# Nanobody design against proteasome assembly chaperone 4

The target is proteasome assembly chaperone 4 from Anoplura.

Target sequence: MDFNKEEIKINPSTIGVYTFTTNVAERQIKFEVLKFKDSIFVWIGEKHMRVFNDLSLSTLFPKTMEPIGTKIMGDQTNLTSSNIANKLSKKLSKPVYVSFNLVDDRLTVAVVNSKLAEEIKNNPQFF

Starting nanobody, numbered sequentially along the chain: QVQLVESGGGLVQAGGSLRLSCAASGFTFDDSIMWWYRQAPGKEREWVAAIITIGGLTWYADSVKGRFTISRDNAKNTVYLQMNSLKPEDTAVYYCNVGLFSGSSPPKQYWGQGTQVTVSA

This is the structural model for those sequences.
Amino acid sequence: MDFNKEEIKINPSTIGVYTFTTNVAERQIKFEVLKFKDSIFVWIGEKHMRVFNDLSLSTLFPKTMEPIGTKIMGDQTNLTSSNIANKLSKKLSKPVYVSFNLVDDRLTVAVVNSKLAEEIKNNPQFF
Amino acid sequence: QVQLVESGGGLVQAGGSLRLSCAASGFTFDDSIMWWYRQAPGKEREWVAAIITIGGLTWYADSVKGRFTISRDNAKNTVYLQMNSLKPEDTAVYYCNVGLFSGSSPPKQYWGQGTQVTVSA
């Protein structure tokens, strides 16, 4: 039984994670982006609150490239992460996971969408 | 074929520790989002911890933060849950879960059979 090897193999850094922030009023919003082999994962939350209460995945129909979002985890009546994932999947032409862990209001969602669009435009290599 | 096998559950006194393992096979482990969930008798299944196996990002439910640690060993295709300072309310069946996407099919969640954790007062 080799518990020490597993504990020693701790991964103290998140290699390949692209991180950025923005503000909505007084709140700091953090984004964490990871590239998978054939998809993208985006976690969105308050900078100092690491919760994971929501996840949607958007995929594209092969022939039409139309996005279809599926809620994997969280409140099935809250469509925010599915909508963000659909927009990103269509824009990036790949499947996109979105975890949205913020208070869901119109201003916050608008700022989140705007920041994502800006970052994809300016730093496309991380998407 | 996707397979998740949990182990390491048992009976432990309050304040004690257990380590759960989830051995995974049949999929590309390194690009996975994996969770531990638990289900107490008569309760809905709830997530406890999450990990992205590449890069090692982790998240925890508030009820276990500071007491539980999720980790992985990509060479062994295994996810772990180290549970310290156990309380009677941690008593549940613990399940490992993976969400997979294969580009040509809808996303799908796969579950293990579960392992019982019982914490006595």

All structures and outcomes here come from computed predictions, not from measured binding.

## CDR3 and CDR2 against the target's strands

Step 1, Gly99Leu/Ser104Gly, is predicted to bind better and becomes the baseline. In CDR3, Gly99 only grazes target Tyr97, whereas leucine rests against both Tyr97 and Ile72. Position 104 makes no lasting contact in either form. Filling space beside a hydrophobic strand is the likely benefit, although the two mutations are not separated.

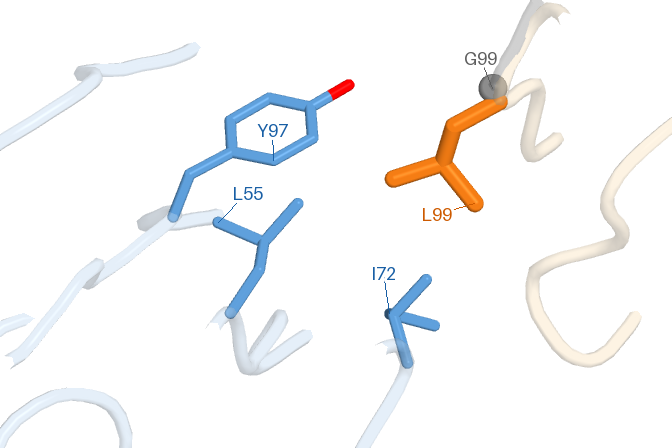
Gly99Leu beside target Leu55, Ile72 and Tyr97, with the old side chain gray, the new one orange and target residues blue. Dashes in these pictures mark polar contacts in a single prediction; the description keeps to bonds found in a majority of the models.

With Ile54Ala/Leu57Ile in step 2, the modelled interaction gets much weaker. Both sites are in CDR2. Ile54 lies against target Phe36, but the small alanine meets Ile15 instead. Ile57 keeps leucine's contact with target Val17 and loses Glu32. Uncovering the phenylalanine ring may be costly.

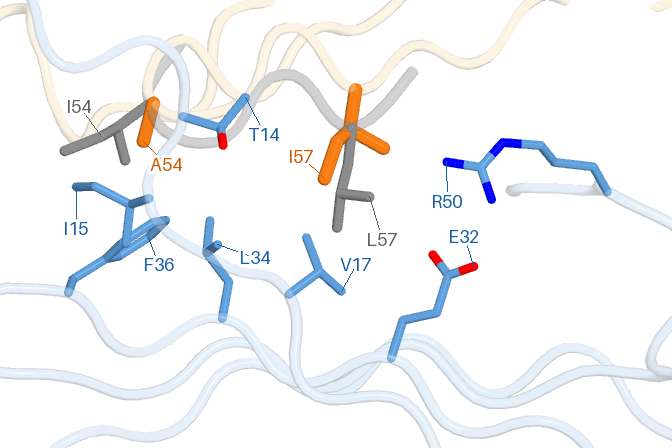
Ile54Ala and Leu57Ile near target Ile15, Val17, Glu32 and Phe36.

Step 3, Ile54Val/Phe101Gln, is expected to reduce affinity. Valine still reaches target Phe36 and adds Leu34. In CDR3, Phe101 sits on target Leu57, Thr59, Pro95 and Tyr97, a surface that glutamine only skims. A polar amide is probably a poor replacement for a ring on this largely nonpolar patch.

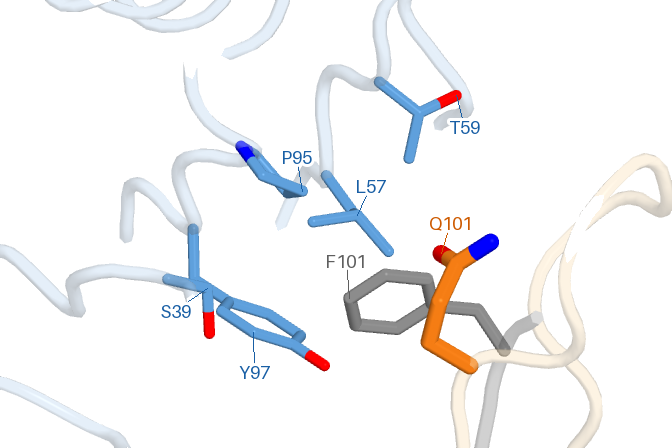
Phe101Gln with target Leu57, Thr59, Pro95 and Tyr97.

The modelled interface deteriorates sharply in step 4, Leu57Ile/Leu99Gly. Returning to glycine gives up the packing against target Ile72 and Tyr97, while Ile57 only brushes Val17, Glu32 and their neighbours. The result fits a useful role for Leu99, though both sites loosen together.

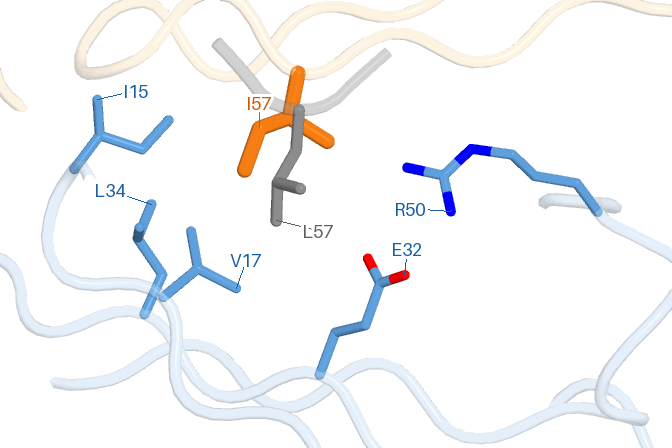
Leu57Ile near target Val17, Glu32, Leu34 and Arg50.

Step 5, Ile52Trp/Leu99Phe, is predicted to be highly damaging. The variant cannot be placed reliably, so its contacts are unknown. In the baseline, Ile52 of CDR2 nestles among target Leu34, Phe36 and Phe41, and Leu99 meets Ile72 and Tyr97. Either aromatic replacement may be too bulky for its site.

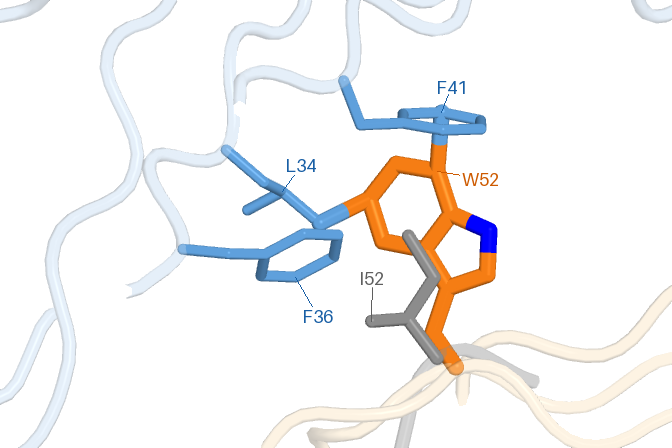
Ile52Trp at target Leu34, Phe36 and Phe41.

## The CDR2 turn and CDR1

In step 6, Gly55Met/Thr58Lys, the modelled interaction gets weaker. Methionine reaches target Ile15, Val17 and Leu34, where glycine hardly meets even Leu34. Lys58 keeps the backbone hydrogen bond to target Arg50. However, binder Trp35, Ile54 and Leu57 lose their respective contacts with target Met73, Phe36 and Glu32, which may outweigh the added packing.

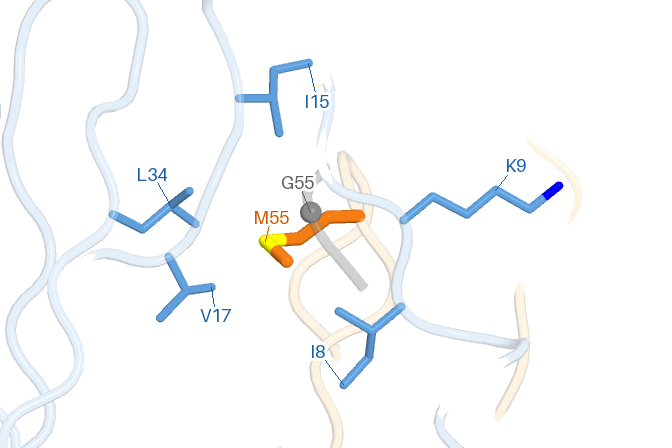
Gly55Met near target Ile15, Val17 and Leu34.

Step 7, Asp31Glu/Gly55Tyr, is expected to enhance affinity and is carried forward. Tyrosine spreads over target Pro12, Gly16, Val17, Leu34, Lys35 and Phe36, and hydrogen bonds to the Lys35 backbone. In CDR1, Glu31 keeps aspartate's contact with target Phe36 and engages Lys37, including its backbone. Binder Leu57 trades target Glu32 for Leu34, and binder Trp35 loses target Phe52. Tyrosine plausibly contributes most, since it can both cover a surface and bond to exposed backbone.

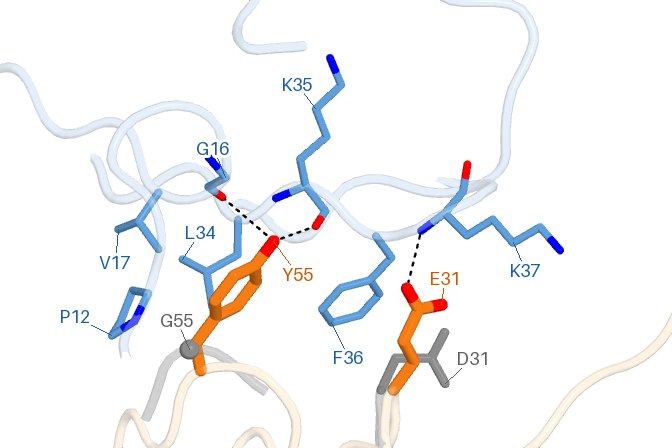
Gly55Tyr and Asp31Glu with target Pro12, Gly16, Val17, Leu34, Lys35, Phe36 and Lys37.

Tyr55His/Leu57Gly, in step 8, is predicted to bind far worse. The shorter histidine retains only target Leu34 and loses the hydrogen bond to Lys35. Gly57 has no side chain to replace leucine's contact with Leu34. Together they strip much of CDR2's cover from this strand.

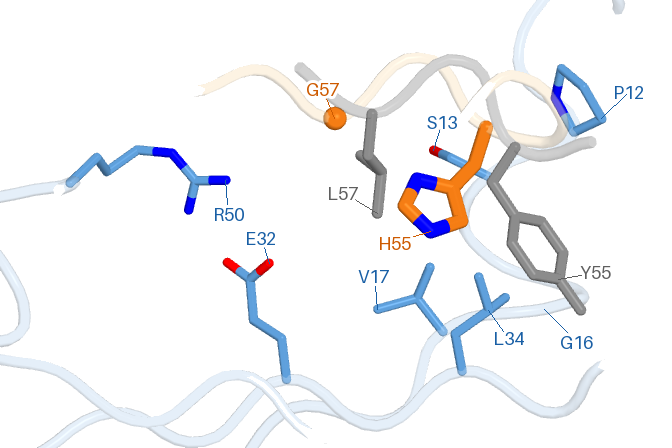
Tyr55His and Leu57Gly near target Gly16, Val17, Glu32 and Leu34.

Step 9, Tyr55Glu/Trp59Gln, makes the modelled interface deteriorate severely, and no dependable binding arrangement emerges. Besides Tyr55, it removes the CDR2 tryptophan that lies against target Phe41, Trp43, Arg50 and Phe52. Flexible polar side chains presumably cannot replace these broad rings, though their separate effects are unknown.

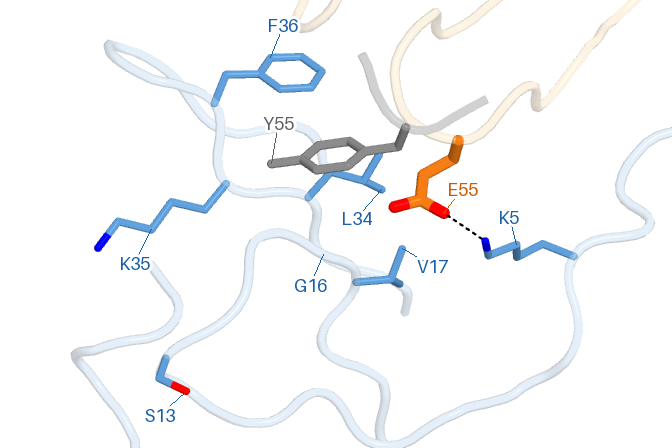
Tyr55Glu near target Gly16, Val17, Leu34, Lys35 and Phe36.

With Glu31Asp/Leu57Ile in step 10, the modelled interface improves, giving a new baseline. Both residues keep their partners: target Phe36 and Lys37 for position 31, and Leu34 for position 57. Elsewhere, binder Asp30 forms a salt bridge with target Lys37 and binder Trp35 regains target Phe52, while Tyr55 loses Phe36. The gain may lie in these indirect adjustments. Leu57Ile also appears in steps 2 and 4, so those losses may stem from its partner mutations or the absence of Tyr55.

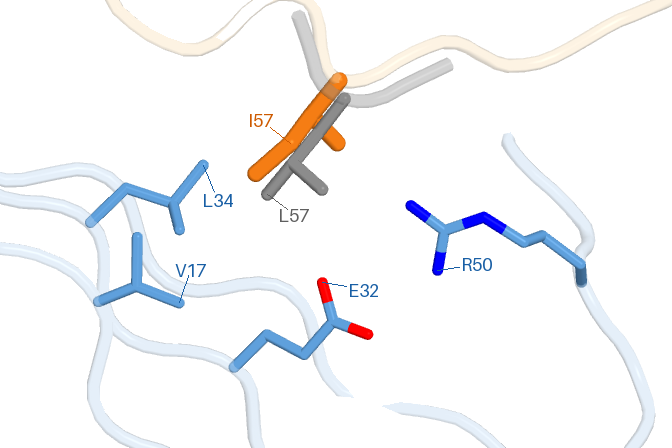
Leu57Ile with target Val17, Glu32, Leu34 and Arg50.

## Around binder positions 59 and 101

Step 11, Trp59Phe/Phe101Leu, is predicted to bind worse. Phe59 keeps target Trp43, Arg50 and Phe52 but no longer reaches Phe41. Leu101 keeps target Leu57 and Pro95 but loses Thr59 and Tyr97. Binder Ile54 also leaves target Phe36. Both replacements are hydrophobic, so reduced coverage seems a likelier cause than a chemical mismatch.

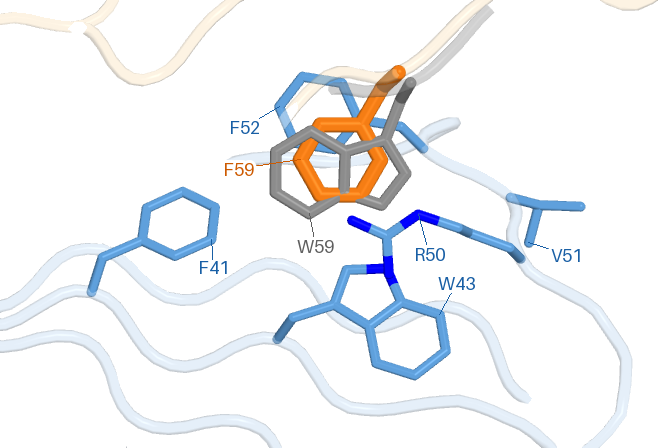
Trp59Phe among target Phe41, Trp43, Arg50, Val51 and Phe52.

The modelled interaction also gets weaker with Ile57Arg/Phe101Leu in step 12. Arginine keeps target Leu34 and forms a salt bridge with Glu32, but its positive charge lies close to target Arg50, which may cancel the benefit. Leu101 again loses target Thr59 and Tyr97. Although Tyr55 gains target Ile15, the Asp30 salt bridge and Ile54's contact with Phe36 disappear.

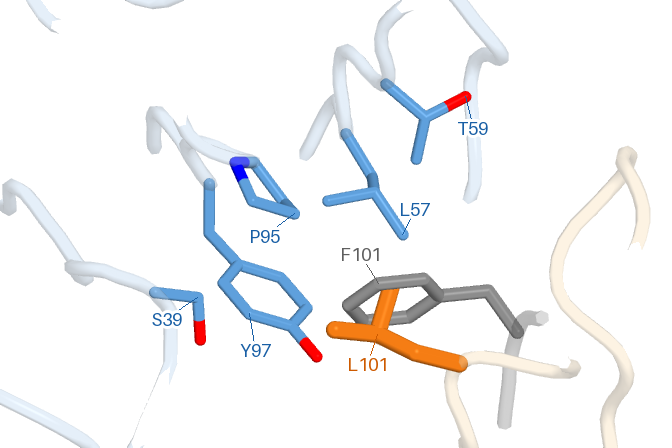
Phe101Leu with target Leu57, Thr59, Pro95 and Tyr97.

## CDR1 and CDR2 beside target Phe36

Step 13, Asp30Glu/Asp31Ile, is expected to reduce affinity greatly. Glu30 keeps the charge but loses the salt bridge to target Lys37. Ile31 still touches Phe36, yet its hydrocarbon side chain cannot hydrogen bond to the Lys37 backbone. Binder Ile33, Ile54 and Tyr55 also lose packing against target Tyr97, Phe36 and Lys35 respectively, though Tyr55 gains Ile15. This loop appears to need well-placed polar groups.

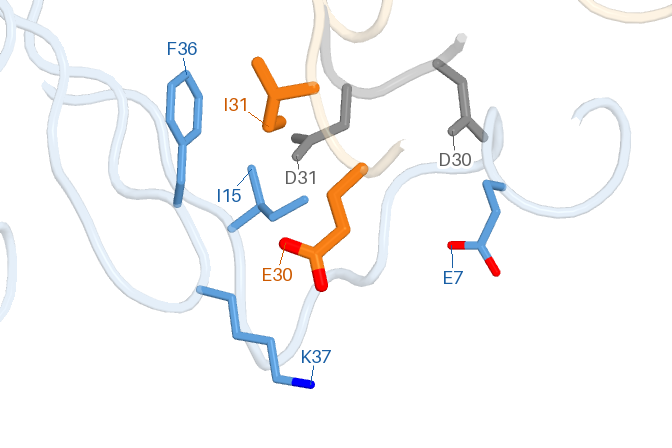
Asp30Glu and Asp31Ile near target Phe36 and Lys37, with the old binder laid onto the new pose.

Ile52Leu/Ile57Val, in step 14, is predicted to be very damaging. Leu52 meets the same target residues as isoleucine: Leu34, Phe36 and Phe41. The shorter Val57 only grazes Leu34 and Arg50, and the Asp30 salt bridge is lost. These modest changes do not fully explain so large a drop, and side-chain shape may matter.

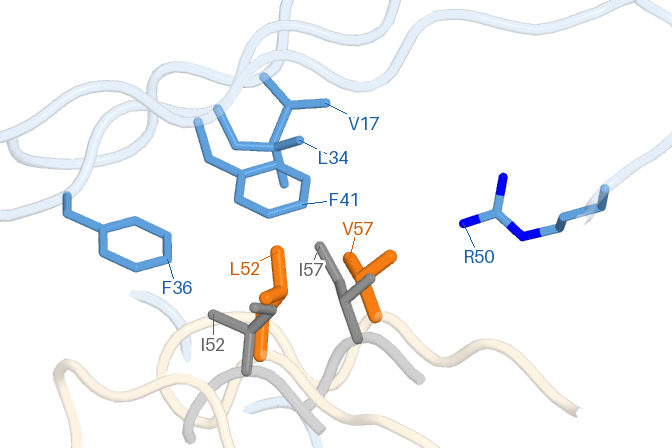
Ile52Leu and Ile57Val beside target Leu34, Phe36, Phe41 and Arg50.

## CDR3 and the neighbouring loops

In step 15, Trp59Val/Phe101Leu, the modelled interaction gets far weaker, and the complex is too uncertain to assign contacts. Step 11 carries the same Leu101 with phenylalanine at 59 and suffers less. That comparison suggests valine is too small to cover target Trp43, Arg50 and Phe52.

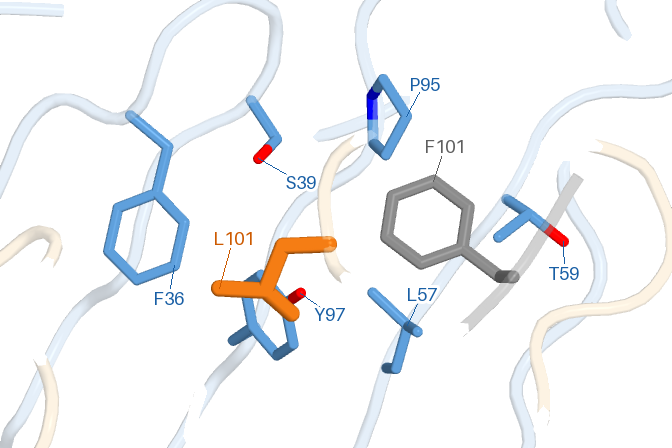
Phe101Leu near target Leu57, Thr59, Pro95 and Tyr97, with the variant laid onto the earlier design's pose.

Step 16, Asp31Gln/Leu99Tyr, is predicted to bind worse. Glutamine keeps the hydrogen bond to the target's Lys37 backbone but leaves Phe36, and tyrosine keeps Ile72 but leaves Tyr97. Binder Trp35 gains target Ile72, while the Asp30 salt bridge goes and binder Ala50 and Ile52 lose target Phe52 and Leu34 respectively. The larger residues may nudge the interface out of fit.

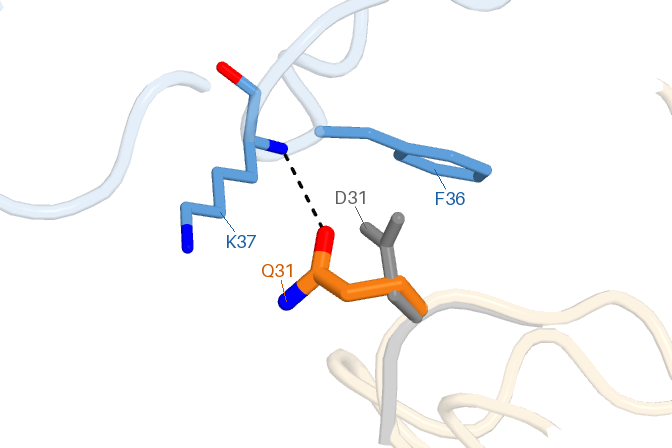
Asp31Gln beside target Phe36 and Lys37.

Phe101Leu/Gly104Ser, in step 17, is predicted to be tolerated, with little net change, and is not carried forward. The nanobody shifts, so that Leu101 now meets target Phe36 and Tyr97 and forms a backbone hydrogen bond with Ser39. Ser104, like glycine, scarcely touches the target. Binder Ile33 gains target Phe52, and framework Trp47 gains Val51 and a hydrogen bond to the Phe52 backbone. These contacts seem to offset the loss of Lys37 by both CDR1 aspartates.

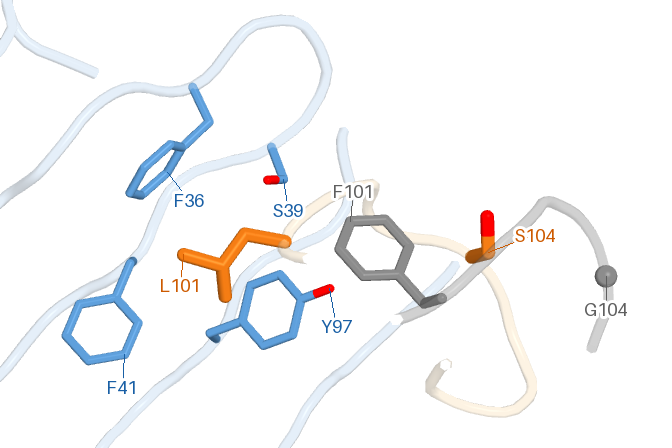
Phe101Leu and Gly104Ser near target Phe36, Ser39, Phe41 and Tyr97, with the old binder laid onto the new pose.

With Tyr55Val/Gly103Trp in step 18, the modelled interface deteriorates. Valine keeps only target Leu34, giving up tyrosine's wider packing and its hydrogen bonds to the Gly16 and Lys35 backbone. Where glycine only brushes target Pro62, Trp103 lies against Leu60, Pro62, Met65, Lys94 and Pro95, and Gly104 gains a backbone hydrogen bond with Leu60. The new CDR3 contacts apparently do not compensate for losing Tyr55.

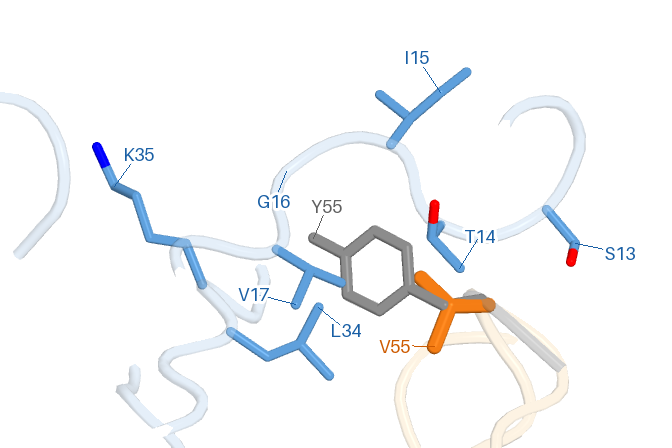
Tyr55Val near target Gly16, Val17, Leu34 and Lys35.

## The whole interface

The best design is the baseline from step 10, carrying Gly55Tyr/Leu57Ile/Gly99Leu/Ser104Gly relative to the start. It is predicted to bind far better than the starting nanobody, with a confidently modelled interface.

Final sequence: QVQLVESGGGLVQAGGSLRLSCAASGFTFDDSIMWWYRQAPGKEREWVAAIITIYGITWYADSVKGRFTISRDNAKNTVYLQMNSLKPEDTAVYYCNVLLFSGGSPPKQYWGQGTQVTVSA

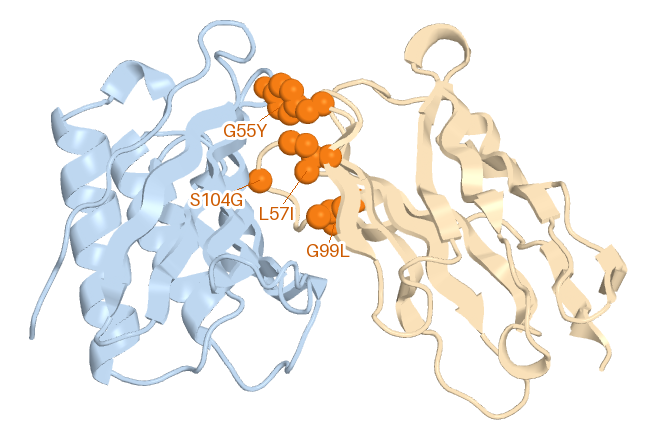
The whole final complex, with the target pale blue, the binder pale orange and side chains that differ from the start as orange spheres.

Because every step changes two residues, preferences at single positions remain inferences. In CDR2, the predictions favor a large aromatic at 59, best of all tryptophan, against target Phe41, Trp43, Arg50 and Phe52. They favor tyrosine at 55, combining packing with hydrogen bonds to the target backbone, and isoleucines at 52, 54 and 57 around target Leu34 and Phe36.

In CDR3, they favor leucine at 99 against target Ile72 and Tyr97. Phenylalanine suits 101, although leucine is tolerated alongside Ser104 in a shifted pose. In CDR1, aspartates at 30 and 31 suit target Lys37. Binder Ile33, Trp35, Trp47, Ala50 and Pro107 add hydrophobic contacts but are never varied.

The predictions argue against small or polar replacements for the rings at 55 and 59, extra bulk at 52 and 99, and a positive charge at 57 beside target Arg50. They also disfavor gaining new contacts at the expense of established ones.